# Substitutions in a minibinder against a bacterial TNase-like domain-containing protein

Target sequence: MTRVTDGDTIQVKAGGTKTTVRLVGIDAPEVSRSKNQPGQPFGKAATKYLAALVLNKTVAIKSYGPDRYGRTLAEVVLDNRIVNIEMIQAGLSEGYRGKPASGLDMAPYRKAEEEAKAAKRGMWVLGEKYVSPRDWRRMKDQLTPDSLHTTGFERF

Starting binder: MPDLSEFDERERRKIERFVRRNISPDYEPTNVMRIDQPDIAVVIAKKRGRSDIKSKRMYRVRLDED

Predicted complex (target, then binder):
């Protein structure tokens, strides 16, 4: 592993070829992309946790094909452990809410999420304050940085 | 107003002032939280009487200004 971009995206290098891997089945808290786009609570923590698991390690990639952006959808396997599920077990990702990748068994992902919620791990300590990464992305896309006027929040 | 217990009194006053001055009365604050930028709070507000994602707005509040 040569780089961790956020809590569900890594870059791997084999034989001089770099591949961007999207951890299938999970959705991690968003990280800040710019000064005016706020990162989600636990976004940095999820990124750091994933890095601690995989950085400078040799992992196996179980591919489920590309996504629409050309990233490899995969389970990342280390020492017979599925890193994707470990992110959920730590409360640093939720199970993916969209259509599951063909052939992916989501049952262990949902079970890990239920356990993390019950134990209030990671982001699940937020309770009523919890906002899903999908909803955060949608609200963040609606932000408009205003000029330095006194009211920078109007929407039209 | 959502739970503000994670903020000190000065920070709470800033958040409350921001809401009064900058968020339409048609919107009710539902979440206020610190984010990964230490001097920023995020306020999420929902348009009264609706429950869909398009009825929600996100605002940034700086906690470090004088």
């Amino acid at each position: 592993m040569t780089r961790v971009t956020d809590g569900d995206t890594i870059q791997v290098k084999a034989g001089g070829t770099k591949t961007t891997v999207r951890l299938v089945g999970i959705d991690a808290p968003e990280v800040s992309r710019s000064k005016n786009q706020p990162g989600q609570p636990f976004g940095k923590a999820a990124t750091k946790y994933l890095a601690a698991l995989v950085l400078n390690k040799t992992v196996a990639i179980k591919s489920y094909g590309p996504d629409r952006y050309g990233r490899t959808l995969a389970e990342v396997v280390l020492d017979n452990r599925i890193v994707n599920i470990e992110m959920i077990q730590a409360g640093l990702s939720e199970g993916y809410r969209g259509k599951p990748a063909s052939g992916l068994d989501m049952a262990p992902y949902r079970k890990a999420e239920e356990e993390a919620k019950a134990a209030k791990r990671g982001m699940w300590v937020l309770g009523e304050k919890y906002v899903s990464p999908r909803d955060w992305r949608r609200m963040k896309d609606q932000l408009t940085p205003d000029s330095l006027h006194t009211t920078g929040f109007e929407r039209f | 107003m959502p739970d503000l217990s994670e903020f000190d009194e000065r920070e709470r006053r800033k958040i409350e002032r921001f809401v009064r001055r900058n968020i339409s009365p048609d919107y009710e604050p539902t979440n206020v939280m610190r984010i990964d930028q230490p001097d920023i709070a995020v306020v999420i507000a929902k348009k009264r009487g609706r429950s869909d994602i398009k009825s929600k707005r996100m605002y940034r509040v700086r906690l470090d200004e004088d």

All structures and binding effects described here are predicted by computation, and none has been measured in a laboratory.

1. Can I order the binder with M to R at position 33, D to P at position 36 and Y to K at position 59 without worrying about losing binding? Prediction: No, binding likely drops. The substitutions put positive charges on the first and third strands and stiffen a loop. Neither design has a reliable placement on the target, so contacts cannot explain the drop. The starting binder remains the incumbent, the best design so far.

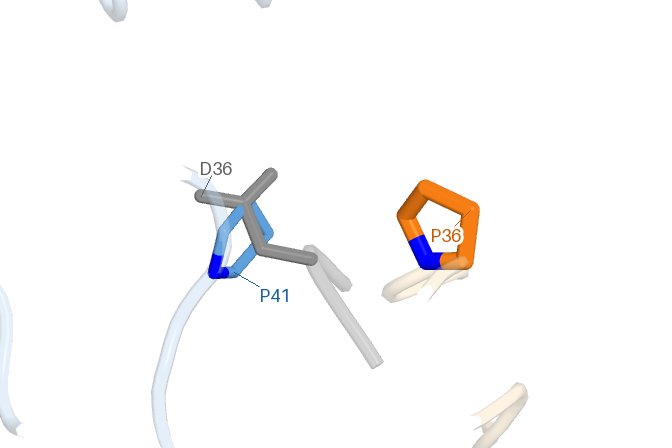
D to P at position 36 near target P41, with the old binder laid onto the new pose, the old side chain gray, the new one orange and the target blue. The close-ups each come from a single predicted structure, whose polar contacts are dashed; the discussion ignores those that don't recur across predictions.

2. How does I to V at position 23 rate as a modification? Prediction: Neutral, most likely. This loop residue loses one carbon and stays hydrophobic. The binder's placement remains uncertain, and the incumbent stays.

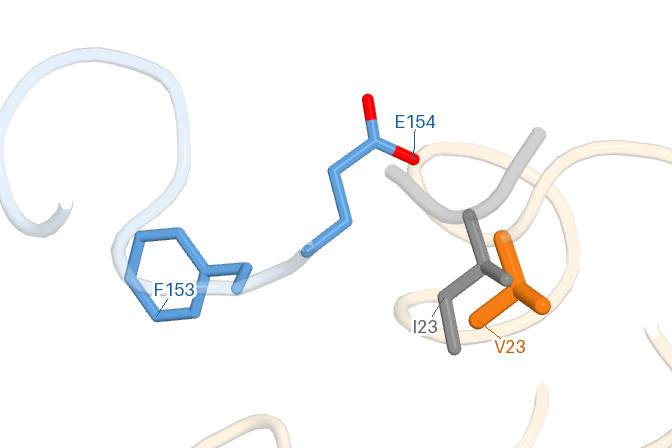
I to V at position 23, with target F153 and E154.

3. Are D to E at position 3, N to D at position 31 and D to E at position 36 together positive, negative or null for affinity? Prediction: Negative, most likely. Two acidic loop residues lengthen and the first strand gains a negative charge. There is still no dependable complex from which to read a cause, and the variant is dropped.

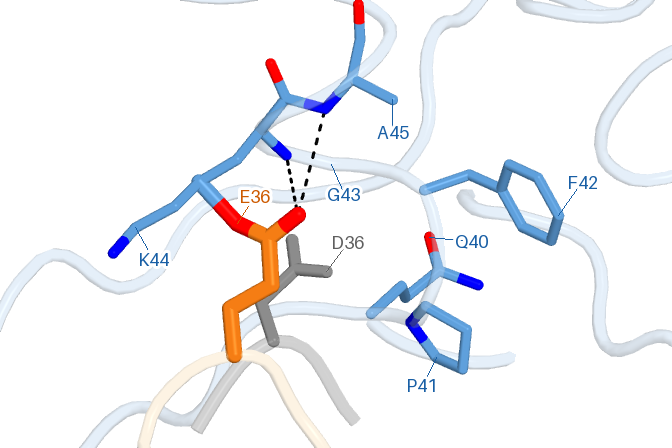
D to E at position 36, with target Q40 through A45.

4. Do E to V at position 6, N to R at position 22 and M to N at position 58 weaken or strengthen the association? Prediction: They weaken it. A loop loses an acid, the first helix gains a base and the third strand turns more polar. With the placement unresolved, the cause is unknown. The incumbent stays.

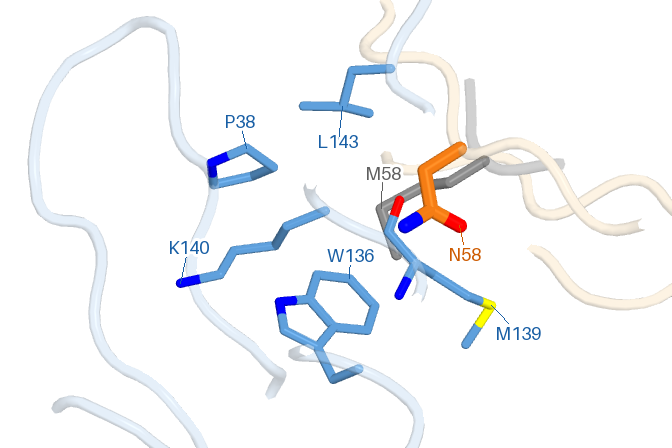
M to N at position 58, with target P38, W136, M139, K140 and L143.

5. Does I to S at position 35 make the association less stable? Prediction: No, it becomes far more stable. The binder now takes a well-defined position, with its loop residue S35 just grazing target P38 and G39. So light a contact hardly explains the gain. Perhaps the branched isoleucine crowded this target loop, while the small serine lets the rest of the binder settle. This variant becomes the incumbent.

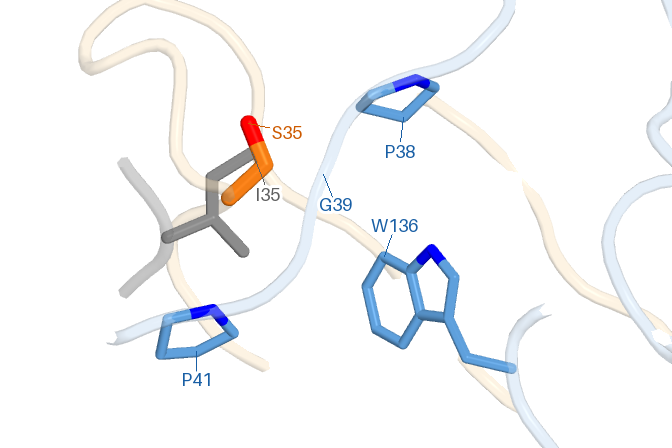
I to S at position 35, with target P38, G39, P41 and W136.

6. What's the binding verdict on R to E at position 57? Prediction: Unfavorable, with weaker binding. Binder R57, on the third strand, has no persistent target contact, whereas E57 touches and hydrogen-bonds to target Q142. However, binder M33 leaves target W136 and binder R60 leaves target N36. The new bond apparently fails to offset changes elsewhere, and the incumbent stays.

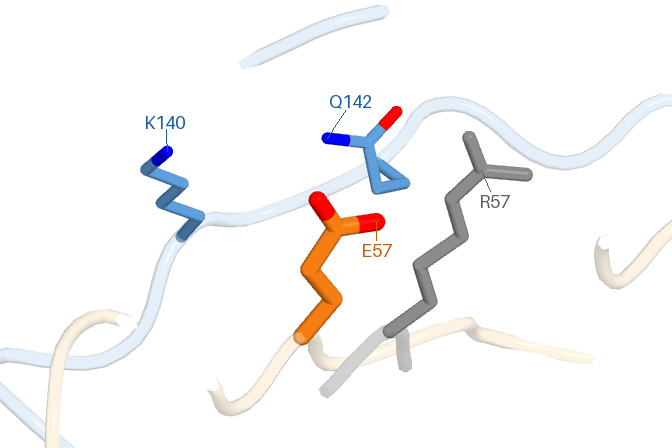
R to E at position 57, with target K140 and Q142.

7. Can I order E to G at position 6, F to W at position 18 and K to P at position 56 without risking binding? Prediction: No, binding likely drops sharply. In the incumbent, E6 forms a salt bridge with target K129, K56 rests against target M139, and the helical F18 has no lasting contact. The variant has no reliable placement. Losing the acid or putting proline into a strand could each contribute, but the effects cannot be separated. The incumbent stays.

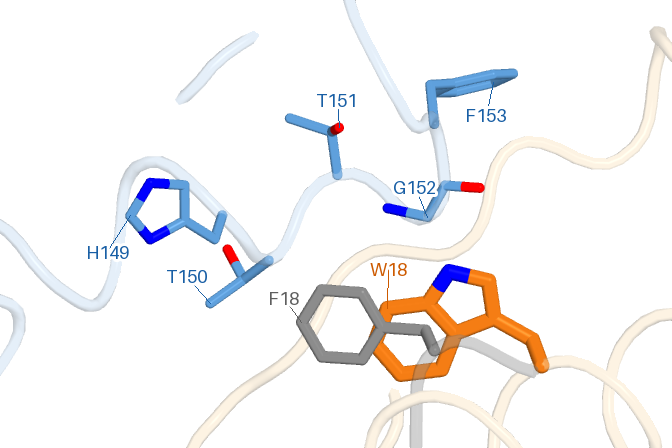
F to W at position 18, with target H149 through F153.

8. How does I to N at position 44 rate as a modification? Prediction: Very harmful, most likely. Binder I44, on the second strand, lies against target M139, while N44 only brushes M139 and V131. Binder N31 also loses its hydrogen bond to the backbone of target K129, and new contacts with target K129 and K35 do not make up the difference. A polar amide seems a poor partner for the hydrophobic methionine, and I44 is kept.

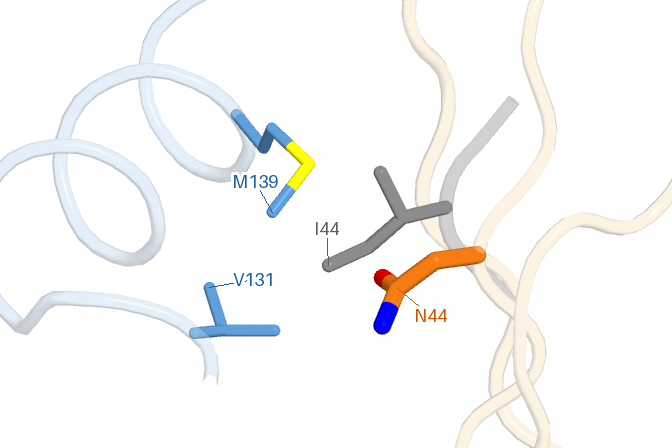
I to N at position 44, with target V131 and M139.

9. Are E to Y at position 6, R to M at position 34 and K to Y at position 56 positive, negative or null for affinity? Prediction: Strongly negative, most likely. The binder's placement becomes uncertain. Tyrosine cannot replace the salt bridge from binder E6 to target K129 and may be too bulky where K56 meets target M139. Binder R34 only skims target P41 in the incumbent. No single substitution can be blamed, and none is kept.

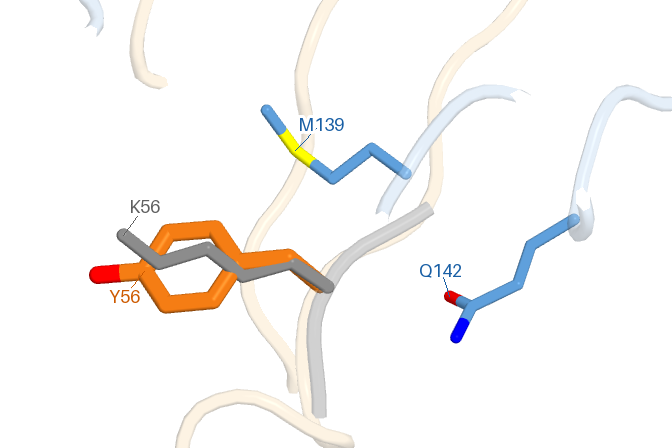
K to Y at position 56 near target M139 and Q142, with the variant laid onto the earlier design's pose.

10. Do R to M at position 20, N to S at position 22 and M to K at position 33 weaken or strengthen the association? Prediction: They weaken it greatly. No dependable complex remains. The two helical positions offer little contact in the incumbent, only a faint one from N22 to target F153, but M33 sits against target P41 and W136. A charge beside those rings is a plausible, though unisolated, cause. The incumbent stays.

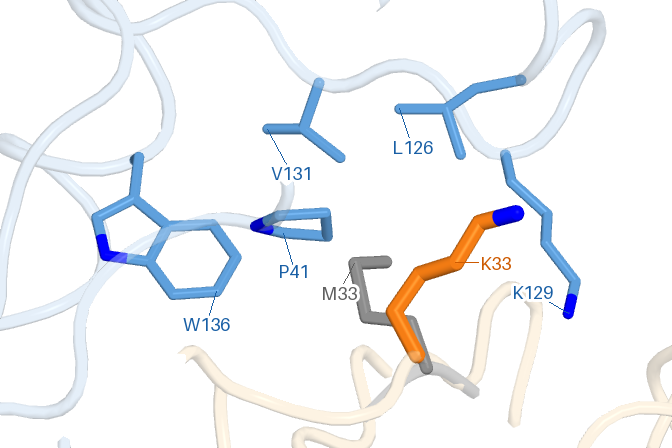
M to K at position 33 near target P41, V131 and W136, with the variant laid onto the earlier design's pose.

11. Do N to H at position 22, V to Y at position 42 and I to Q at position 53 make the association less stable? Prediction: Yes, far less stable. In the incumbent, V42 on the second strand meets target W136, and the loop residue I53 lies along target D135, R138 and M139. Enlarging one and making the other polar may spoil both fits, while N22 has little contact to lose. The variant's placement is unresolved, and it is dropped.

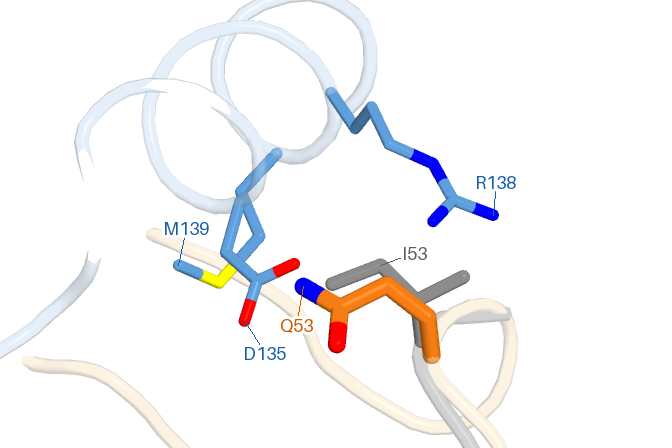
I to Q at position 53 near target D135, R138 and M139, with the variant laid onto the earlier design's pose.

12. What's the binding verdict on R to F at position 17, K to A at position 56 and R to A at position 57? Prediction: Unfavorable, with weaker binding. Binder A56 still reaches target M139, and positions 17 and 57 lack lasting contacts both before and after. Yet the binder shifts, and its N31 loses the hydrogen bond to the backbone of target K129. Removing three positive charges may act indirectly, since the local contacts explain little. The incumbent stays.

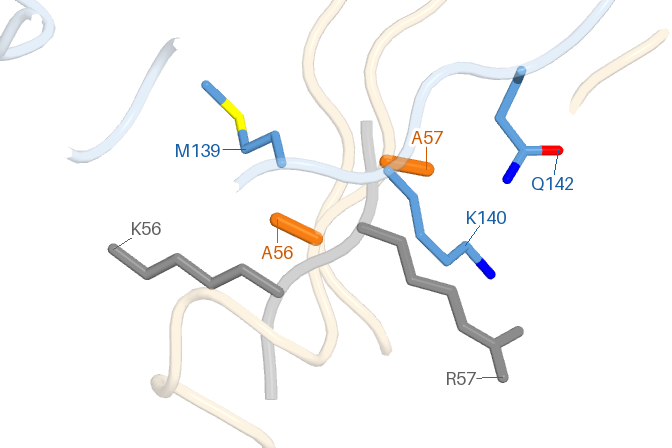
K to A at position 56 and R to A at position 57, with target M139, K140 and Q142.

13. Can I order M to P at position 58 without worrying about losing binding? Prediction: No, binding likely falls steeply. Binder M58 lies against target W136 and M139. Proline keeps M139 but trades W136 for F156, and binder M33 also loses W136. Binder R57 ends up near the like charge of target R155. Proline's short ring and missing backbone NH probably suit this strand poorly, despite new contacts from binder V42 and I53. The incumbent stays.

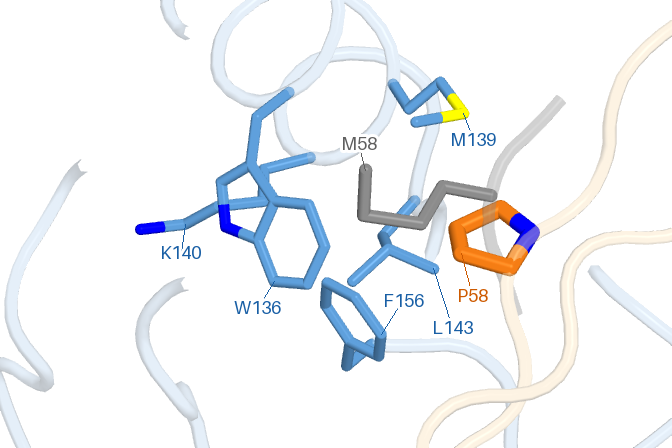
M to P at position 58, with target W136, M139, K140, L143 and F156.

14. How do Q to E at position 37, M to R at position 58 and R to S at position 60 rate as a modification? Prediction: Beneficial, most likely. The binder's loop residue E37 keeps the glutamine's hydrogen bond to target S32 and adds a salt bridge with target K44. Binder R58 retains methionine's contacts with target W136 and M139, hydrogen-bonds to the W136 backbone and forms a salt bridge with target D141. Its own backbone bonds to those of target K140 and Q142. Binder S60 keeps target P38 but gives up N36. As the binder shifts, its K56 gains a backbone bond to target K140 and its M33 leaves target W136. The gain belongs to the set, and all three substitutions enter the new incumbent.

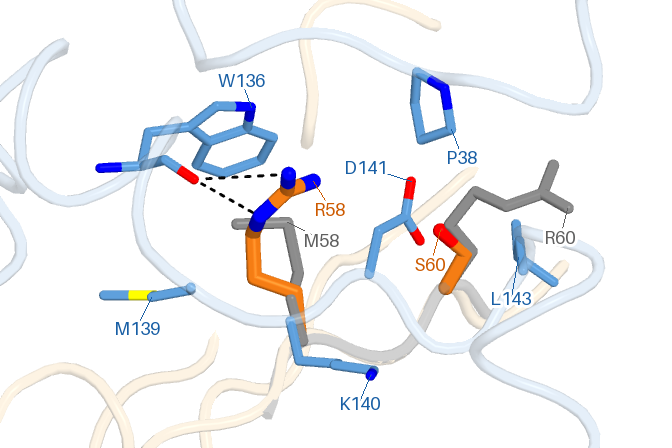
M to R at position 58 and R to S at position 60 near target P38, W136, M139 and D141, with the old binder laid onto the new pose.

15. Is R to M at position 58 positive, negative or null for affinity? Prediction: Strongly negative, most likely. Methionine still touches target W136 and M139, but the salt bridge to D141 and the hydrogen bonds to W136, K140 and Q142 vanish. The binder shifts, its D36 losing target G43 and K44 and its E37 losing the bond to target S32. This reversal isolates R58 as important alongside E37 and S60, probably because arginine combines a long nonpolar stem with a charged tip. R58 is kept.

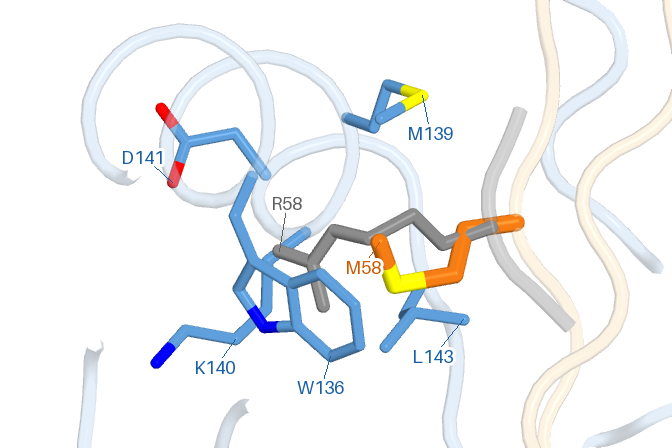
R to M at position 58, with target W136, M139, K140, D141 and L143.

16. Do I to T at position 44, I to Q at position 53 and Y to I at position 59 weaken or strengthen the association? Prediction: They weaken it greatly. Binder T44 still touches target M139. Binder Q53 keeps target R138 and hydrogen-bonds to the D135 backbone, but loses M139. On the third strand, Y59 rests against target Q142, whereas I59 only grazes target L143. The binder shifts, and its R58 sits less closely against target D141. Reduced nonpolar contact may be responsible, though the substitutions cannot be judged separately. The incumbent stays.

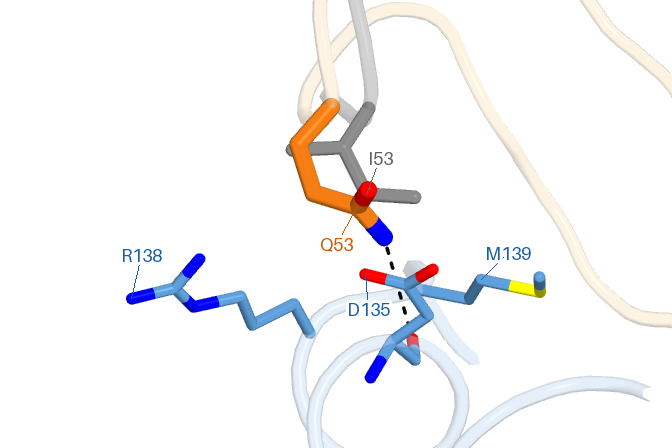
I to Q at position 53, with target D135, R138 and M139.

The best design overall is variant 14, which carries S35, E37, R58 and S60 and is predicted to bind far better than the starting binder, with a confidently modelled interface.

Final binder: MPDLSEFDERERRKIERFVRRNISPDYEPTNVMRSDEPDIAVVIAKKRGRSDIKSKRRYSVRLDED

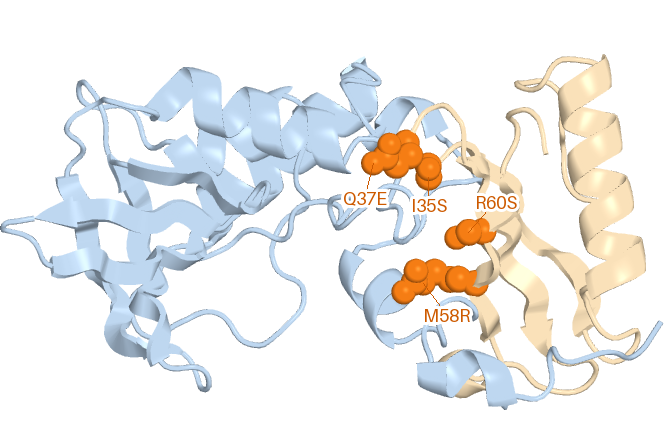
The whole final complex, with the target pale blue, the binder pale orange and the side chains that differ from the start as orange spheres.

The predictions favor a binder that engages both the target's loop around P38 and its stretch from D135 to Q142. At the loop, they favor a small serine at binder position 35, next to acidic D36 and E37, which reach target S32 and K44. At the other patch, they favor hydrophobic isoleucine at position 44 against target M139, and arginine at position 58, spanning target W136 and M139 to pair with D141. Single substitutions support S35, I44 and R58 most directly. Combined variants give weaker grounds for keeping acidic E6 by target K129, nonpolar M33 by target P41, compact V42 by target W136, hydrophobic I53 by target M139 and aromatic Y59 by target Q142.

The predictions disfavor isoleucine at position 35, asparagine at 44, glutamate at 57, and proline or a return to methionine at 58. They also suggest caution with any substitution that gains a local hydrogen bond while loosening contacts elsewhere.